The target is an RNA-binding protein from Bacteroidota, or possibly one domain of it.

Target sequence: MDNRGNNQTTLKEALKAMLEHYKLKGKLNQSRIRHQWEEMMGPSIANYTRDIKLYQGKLFIIIDSAPLRQELSYGKEKIKRLLNEQLGEEAIQEVIIR

The site is mostly helical. One side runs from Arg32 to Ile45 and includes Glu39, Met40 and Met41. The other runs from Lys78 to Leu87, mixing charged residues (Lys78, Arg81, Glu85) with hydrophobic ones (Ile79, Leu82, Leu83). The binder is a 121-residue nanobody that meets this surface with its three variable loops, CDR1, CDR2 and CDR3.

Starting design: QVQLVETGGGSVQAGDSLTLSCAASERSISNLKVGWYRQVPGKEREPVAALYPINGNTNYADSVEGRFTISRDNAKNTMYLRMSSLKPEDTAVYYCAAKRLSYNGESKTYWGQGTQVTVSS

Modelled complex:
């Protein structure tokens, strides 16, 4: 009688563990990107960067300068490629400059 | 592994121009942070100019801004430091550097052996 309930609980526990793993991995990768941001972009861009967030494969870069946002938008694919290379995995599927 | 070799140093007079070259081998520097540093005896090595890997932005020490220009020729895997309006205070050993950024905190900086620049009054 408990076998069906036990299997459902085990599946729920496995799914929760997977979700927590991806949440932690996402936060780790976000922290790695933030830590190295100035080294990759230079102090000028870093000074205008208000926030960096990595959520569900999307890297949000919040920039306090409209001309700089436009300049960086032309480099989105290079940003994605080099950051994924440094992370050692395809953590970023899309770069969004706001 | 990146090997870096500086050339172009020498003795010049104040107001002269001089261009340093740094040839890289074994790995492309096109996606690395690259730069020039200088060291006066008895002092720590200080940054002079940097060229960043993603957008090609540059940064200069205040003391050289407007006078020095860092550049890179990816086809030759070589970086340059064009120094103009040289002053006696620019006298130092100049080092080129390339930095491989790594997520695991093991970023590695590769250094050349250095080239002397001497600027006389």
């Amino acid at each position: 009688m408990d076998n069906r309930g036990n299997n459902q609980t085990t599946l729920k526990e496995a799914l929760k563990a997977m979700l927590e793993h991806y949440k932690l991995k996402g936060k780790l990768n976000q922290s790695r990107i933030r830590h190295q941001w100035e080294e990759m972009m230079g102090p000028s861009i870093a000074n205008y960067t208000r926030d960096i967030k990595l959520y569900q494969g999307k890297l949000f870069i919040i920039i306090d300068s409209a001309p700089l946002r436009q300049e960086l938008s032309y480099g989105k694919e290079k940003i994605k490629r080099l950051l994924n290379e440094q992370l050692g995995e395809e953590a970023i599927q899309e770069v969004i400059i706001r | 592994q990146v090997q870096l070799v500086e050339t172009g140093g020498g003795s010049v007079q104040a107001g002269d121009s001089l261009t340093l070259s740094c040839a890289a081998s074994e790995r492309s520097i096109s996606n690395l942070k690259v730069g020039w540093y200088r060291q006066v005896p008895g002092k720590e090595r200080e940054p002079v100019a940097a060229l960043y890997p993603i957008n090609g932005n540059t940064n200069y020490a205040d003391s050289v801004e407007g006078r020095f220009t860092i550049s890179r020729d990816n086809a030759k895997n070589t970086m340059y430091l064009r120094m103009s309006s040289l002053k006696p205070e620019d006298t130092a050993v100049y080092y080129c550097a390339a930095k491989r950024l790594s997520y695991n905190g093991e970023s590695k900086t590769y250094w050349g052996q250095g080239t002397q620049v001497t600027v006389s009054s």

Numbering is sequential along each chain and follows no antibody scheme. All structures and outcomes are computed rather than measured, with changes in predicted binding read from a model's score for each variant's interface. Every mutation is in the binder, and each trial is built on and compared with the best design so far.

The first trial is Asn55Ser/Ser102Arg. Asn55 in CDR2 only grazes target Ile45, while Ser102 in CDR3 hydrogen-bonds through its backbone to target Gln36. The variant is superior by the score, and both mutations carry forward. Ser55 rests against target Met41 and hydrogen-bonds to its backbone, and binder Ile54 gains a backbone-to-backbone bond with target Met40. Arg102 just brushes Gln36, and binder Pro53 loses a bond to target Lys78. The short serine probably lets CDR2 settle closer, though the two mutations share the credit.

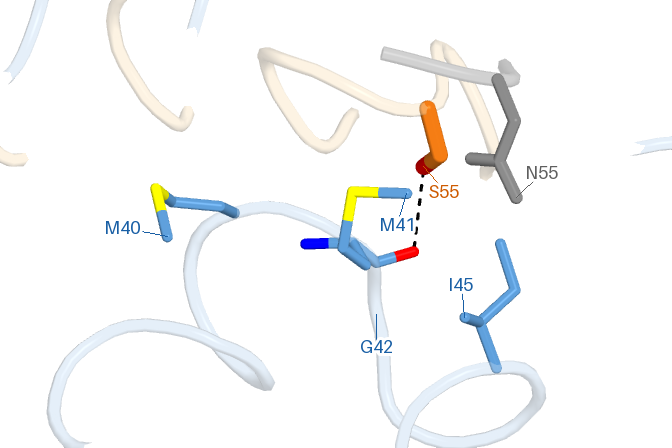
Asn55Ser beside target Met40, Met41, Gly42 and Ile45, with the old side chain in gray, the new one in orange and target residues in blue. Throughout, dashed lines are the polar contacts of just the one model drawn; some don't hold up in repeat predictions, and the text doesn't count them.

Tyr103His/Ser107Thr alters CDR3, where Tyr103 lies against target Leu87 and Ser107 makes no lasting contact. The score hardly moves, and neither mutation is kept. His103 still touches Leu87 and bonds through its backbone to target Arg32, while Thr107 stays clear of the target. One ring can apparently stand in for another at 103.

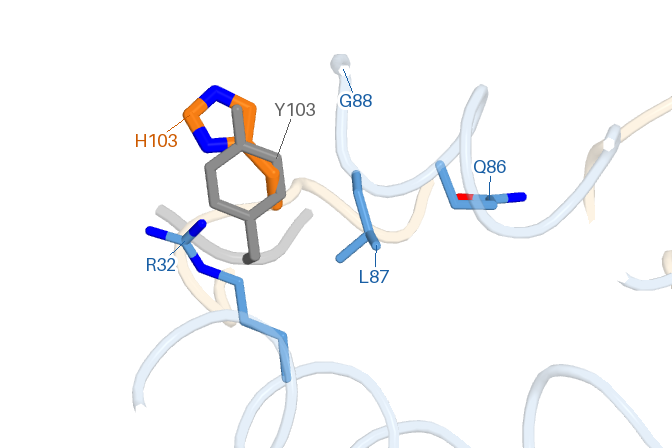
Tyr103His with target Arg32, Gln86, Leu87 and Gly88.

Next comes Asn31Asp in CDR1. Asn31 hydrogen-bonds to target Glu85 and, through its backbone, to Gln86. The variant scores about level and is set aside. Asp31 gives up both bonds and leans on target Leu82, while binder Pro53 regains its bond to target Lys78. The gains and losses seem to cancel.

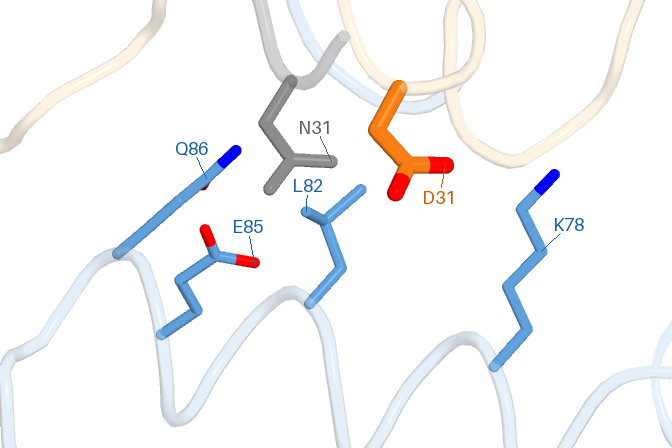
Asn31Asp among target Lys78, Leu82, Glu85 and Gln86.

Ser55Asn/Ser107Leu replaces the serine bonded to the backbone of target Met41, along with a CDR3 serine that has no steady contact. By the score this variant is far inferior. It cannot be placed on the target with confidence, so there are no new contacts to read. Losing the Ser55 bond is a plausible cause, but the starting design also has Asn55, so Leu107 may contribute.

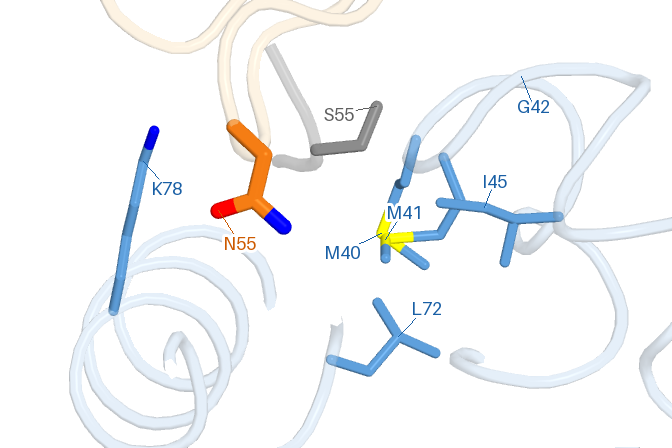
Ser55Asn, laid onto the earlier design's pose, near target Met40, Met41, Gly42 and Ile45.

Pro53Lys/Leu101Lys changes two residues that touch target Met40, one in CDR2 and one in CDR3. Leu101 also reaches target Gln36 and Glu39. The result is far inferior, again without a reliable pose. Charged side chains are probably costly against a hydrophobic methionine, and removing proline may loosen CDR2. Either mutation could be responsible.

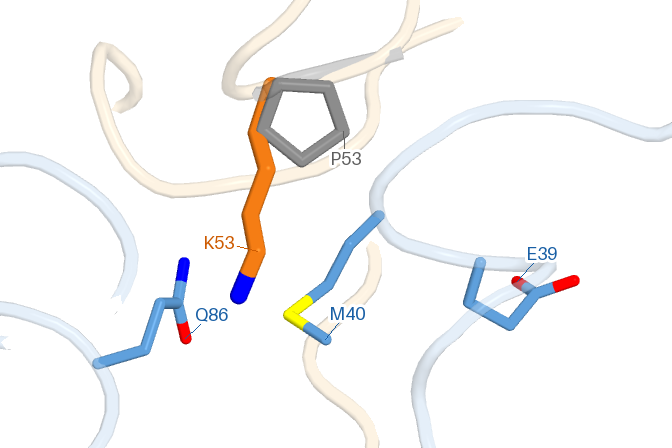
Pro53Lys, laid onto the earlier design's pose, with target Glu39, Met40 and Gln86.

In Asn31Asp/Ile54Leu, the asparagine is the one bonded to target Glu85 and Gln86, and Ile54 sits among target Met40, Met41, Ile79, Leu82 and Leu83. This pair is superior by the score and becomes the best design so far. Leu54 keeps the backbone bond to Met40 and now reaches target Lys78, which also bonds to the backbones of binder Ser30 and Pro53. Asp31 forms a salt bridge with target Arg81, despite lying near the like-charged Glu85. Since Asn31Asp alone changes little, leucine makes the difference in this background. Its branch lies farther from the backbone than isoleucine's, which may fit the hydrophobic patch better and help position CDR1.

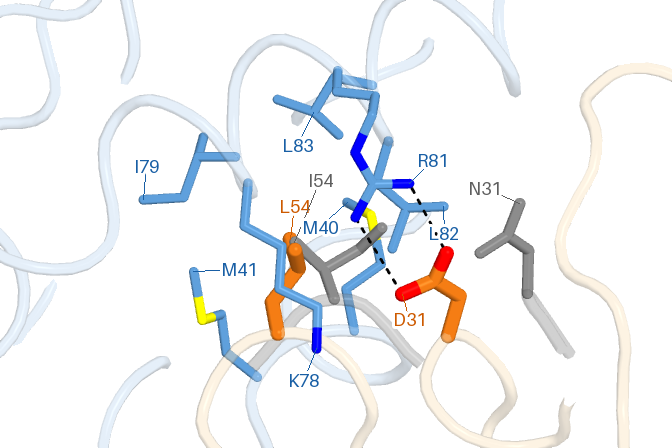
Ile54Leu and Asn31Asp with target Met40, Met41, Lys78, Ile79, Arg81, Leu82 and Leu83.

Lys99Ser tests a CDR3 lysine that forms a salt bridge with target Glu39. The variant proves far inferior. Ser99 has no steady contact, binder Leu101 comes off target Met40, and binder Ser30 loses its bond to target Lys78. Serine has neither the reach nor the charge to pair with Glu39, and that pairing likely steadies the wider interface.

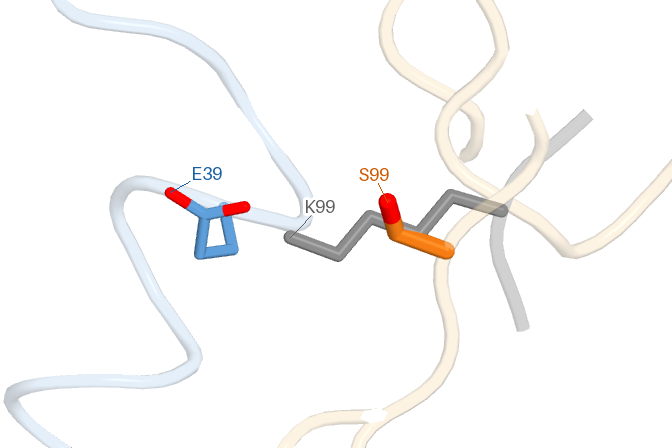
Lys99Ser opposite target Glu39.

Tyr103Lys replaces a residue that, in the best design so far, rests on target Arg32 and shares a backbone bond with Gln86. The score marks it as inferior. Lys103 merely skims target Gln86 and Gly88, and the bond from binder Ser30 to target Lys78 disappears. A flexible, positive side chain probably suits the neighbourhood of Arg32 less well than a tyrosine or histidine ring.

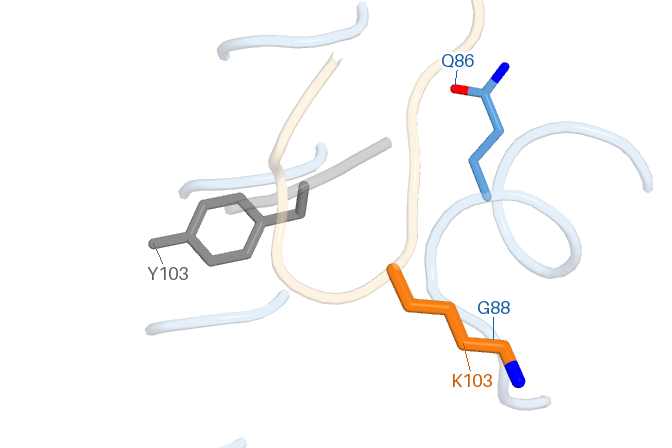
Tyr103Lys near target Gln86 and Gly88, with the old binder laid onto the new pose.

Leu54Ile/Arg102Ser restores two starting residues. Leu54 lies in the hydrophobic patch and touches target Lys78. Arg102, in this model, bonds to target Gln36 and engages Glu85 through a salt bridge and a hydrogen bond. The double reversion is inferior by the score. Ile54 no longer reaches Lys78, Ser102 only grazes Gln36, and binder Tyr103 loses its backbone bond with target Gln86. This fits a preference for leucine at 54, though arginine's share cannot be separated out.

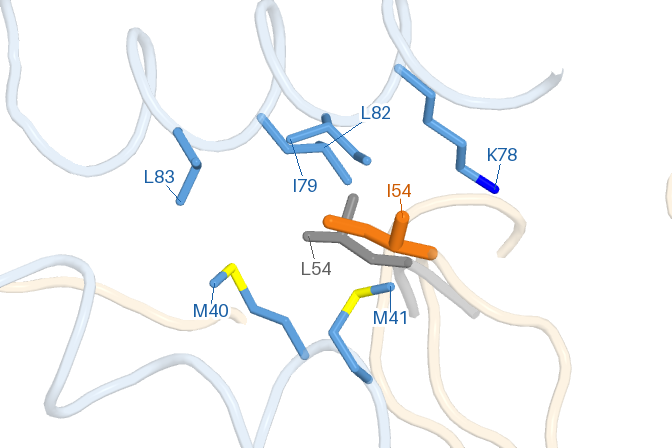
Leu54Ile against target Met40, Met41, Lys78, Ile79, Leu82 and Leu83.

Ser30Asp changes a CDR1 residue whose backbone bonds to target Lys78. It comes out superior and is carried forward. Asp30 keeps that bond and adds a salt bridge to the same lysine. The likely benefit is that the side chain now engages a partner that the backbone already holds close.

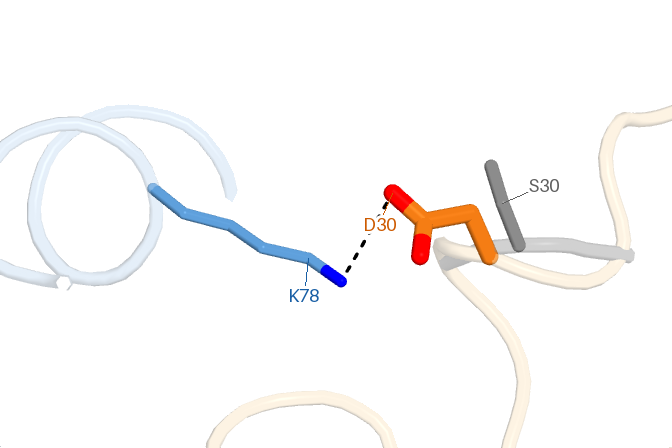
Ser30Asp beside target Lys78.

Tyr52Phe removes the hydroxyl from a CDR2 ring spread over target Glu39, Met40, Met41, Gly42 and Pro43. The score is essentially unchanged, and tyrosine stays. Phe52 still covers Met41, Gly42 and Pro43, suggesting that the ring does most of the work.

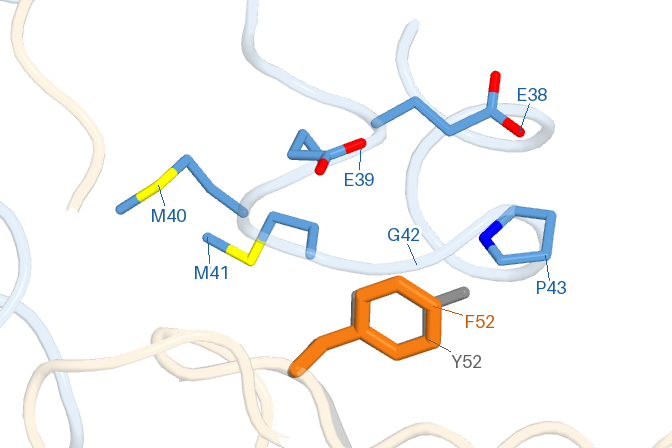
Tyr52Phe over the target stretch from Glu38 to Pro43.

Asp31Gln alters the residue that pairs with target Arg81, touches Leu82 and sits near Glu85. This variant is far inferior by the score. Gln31 keeps the Leu82 contact and hydrogen-bonds to Glu85, but the Arg81 salt bridge is gone, and binder Asp30 and Leu54 both lose hold of target Lys78. The longer, neutral side chain seems to unsettle its neighbours. Charge alone may not explain the drop, since asparagine and aspartate score alike in the earlier Ile54 background.

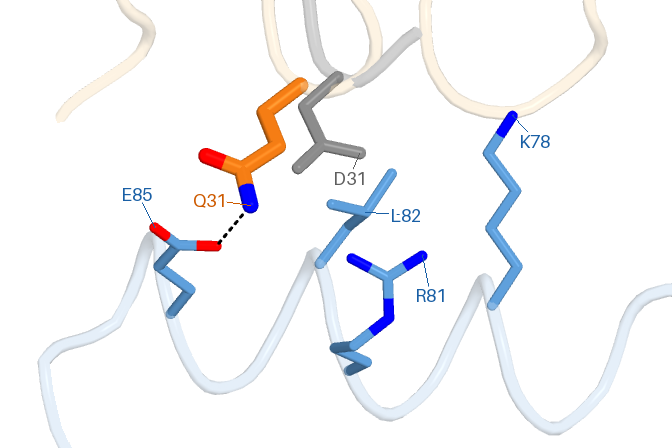
Asp31Gln among target Lys78, Arg81, Leu82 and Glu85.

Asp30Tyr puts a ring in place of the aspartate that holds target Lys78 by a backbone bond and a salt bridge. The two designs score about the same, so aspartate remains. Tyr30 keeps the backbone bond and lies against the lysine, while binder Asp31 takes up a salt bridge to it. Position 30 apparently can engage Lys78 through either charge or packing.

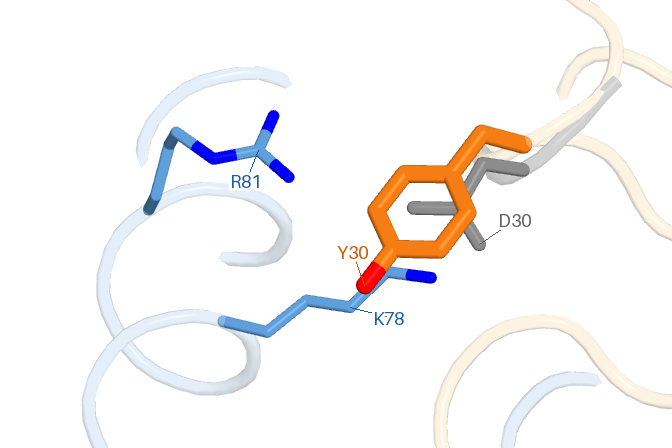
Asp30Tyr with target Lys78 and Arg81.

Arg27Phe/Ser55Ala removes a CDR1 arginine paired with target Glu85 and the serine hydroxyl bonded to the backbone of target Met41. The outcome is inferior by the score. Phe27 finds no steady partner, and Ala55 lightly touches target Ile45 and Leu72. Binder Asn57 picks up a bond to Met41, but binder Leu54 loses its backbone bond with target Met40. The missing hydroxyl may let CDR2 slip, although this trial alone cannot divide the blame.

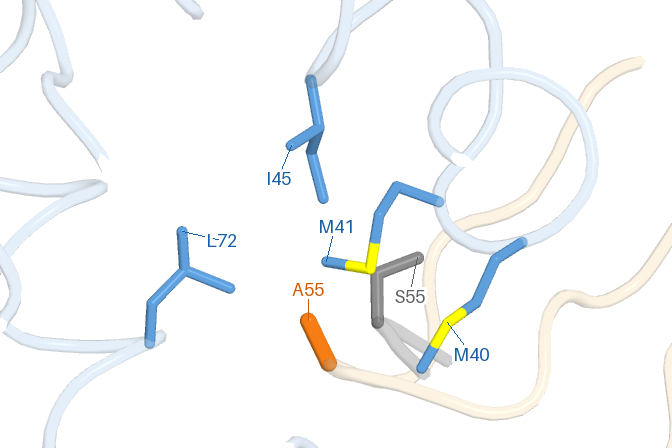
Ser55Ala near target Met40, Met41, Ile45 and Leu72.

Asp31Asn/Ser55Phe changes the binder's partners for target Arg81 and the Met41 backbone. It scores as inferior to the best design so far. Phe55 finds new packing on target Ile45, Leu72, Gly75 and Ile79, while Asn31 only brushes target Lys78 and Leu82. Binder Asp30 lets go of Lys78, and binder Leu54 loses its bond with target Met40. The added hydrophobic contact does not seem to repay the polar links lost in both loops.

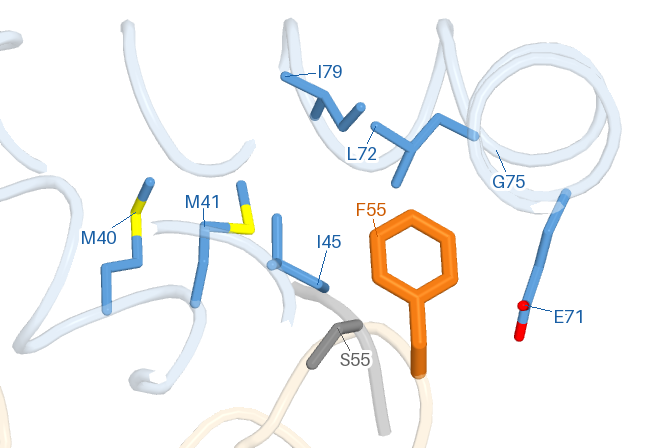
Ser55Phe with target Met41, Ile45, Leu72, Gly75 and Ile79.

Pro53Tyr/Leu54Met works on the middle of CDR2. Pro53 touches target Met40 and bonds through its backbone to Lys78, and Leu54 fills the patch from the two target methionines to Leu83. The score finds this pair far inferior. Tyr53 takes over the backbone bond with Met40 and touches Leu82, Met54 shifts toward target Ile45 and Leu72, and binder Ser55 loses target Met41. The loop appears to slide by about one residue, leaving Ile79 and Leu83 without the side chain that covered them.

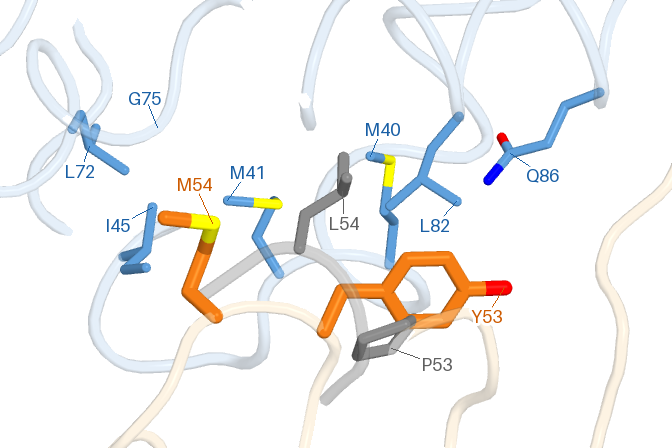
Leu54Met and Pro53Tyr with target Met40, Met41, Ile45, Leu72 and Leu82.

Ser55Asn/Leu101Tyr replaces the serine bonded to target Met41 and the leucine lying on target Glu39 and Met40. The variant is far inferior by the score. Asn55 makes only glancing contacts, and binder Leu54 comes away from target Leu83. Tyr101 touches more of the target than leucine does, adding Gln36, Gln86 and a hydrogen bond to Glu39, so its contacts do not explain the drop. The loss of Ser55 is again a suspect, though the bulkier tyrosine may also matter.

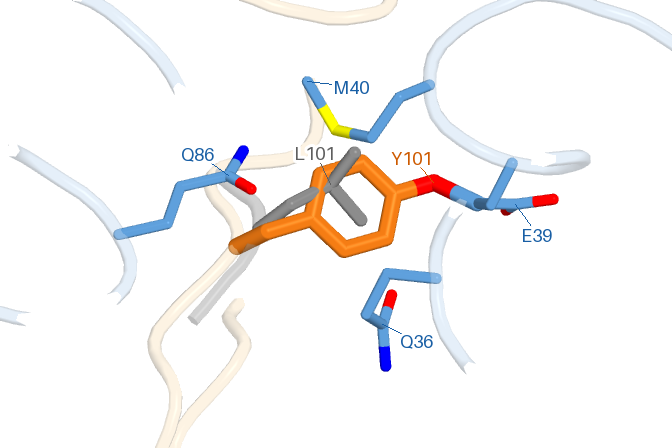
Leu101Tyr among target Gln36, Glu39, Met40 and Gln86.

Arg27Tyr changes just the CDR1 arginine that pairs with target Glu85. The score shows no real difference, and arginine is retained. Tyr27 makes no lasting contact, so this salt bridge seems dispensable. That points to Ser55Ala as the likelier cause of the decline with Arg27Phe/Ser55Ala.

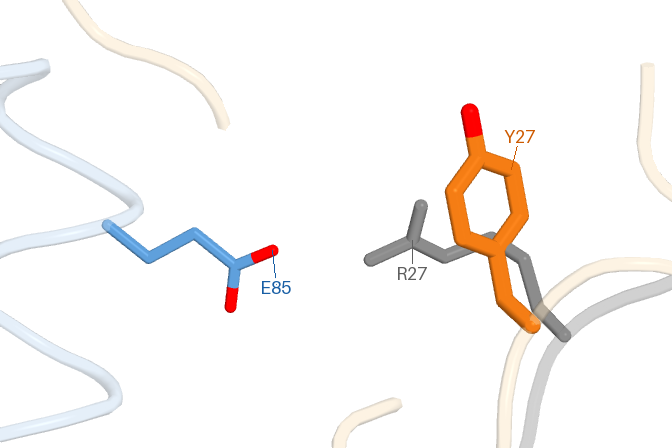
Arg27Tyr near target Glu85.

The best design overall is Ser30Asp/Asn31Asp/Ile54Leu/Asn55Ser/Ser102Arg. It is far superior to the starting design by the score, and its predicted interface is moderately confident.

Final design: QVQLVETGGGSVQAGDSLTLSCAASERSIDDLKVGWYRQVPGKEREPVAALYPLSGNTNYADSVEGRFTISRDNAKNTMYLRMSSLKPEDTAVYYCAAKRLRYNGESKTYWGQGTQVTVSS

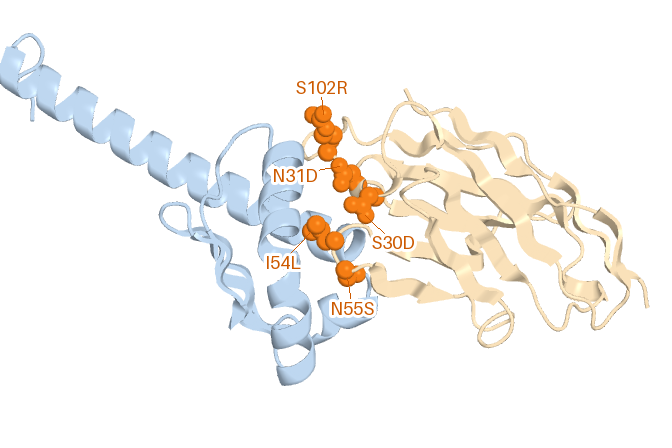
The whole final complex, with the target in pale blue, the binder in pale orange and the side chains that differ from the start as orange spheres.

The predictions favor a binder that seats CDR2 closely on the target's hydrophobic patch. That means leucine at 54, lying among target Met40, Met41, Ile79, Leu82 and Leu83, and serine at 55, bonded to the Met41 backbone. Position 52 accepts tyrosine or phenylalanine over target Gly42 and Pro43. Binder Pro53 and Leu101 cover target Met40 and are best left alone, although each was replaced only alongside another mutation.

Around this core, the predictions favor lysine at 99 for target Glu39, aspartate at 31 for target Arg81, and aspartate or tyrosine at 30 for target Lys78. A ring suits position 103. Position 27 appears tolerant, and the value of binder Arg102 is uncertain, since it is never tested alone and its contacts vary between models. The changes to avoid are serine at 99, glutamine at 31, lysine at 103 and, probably, anything that trades the close backbone hydrogen bonds of CDR2 for extra bulk.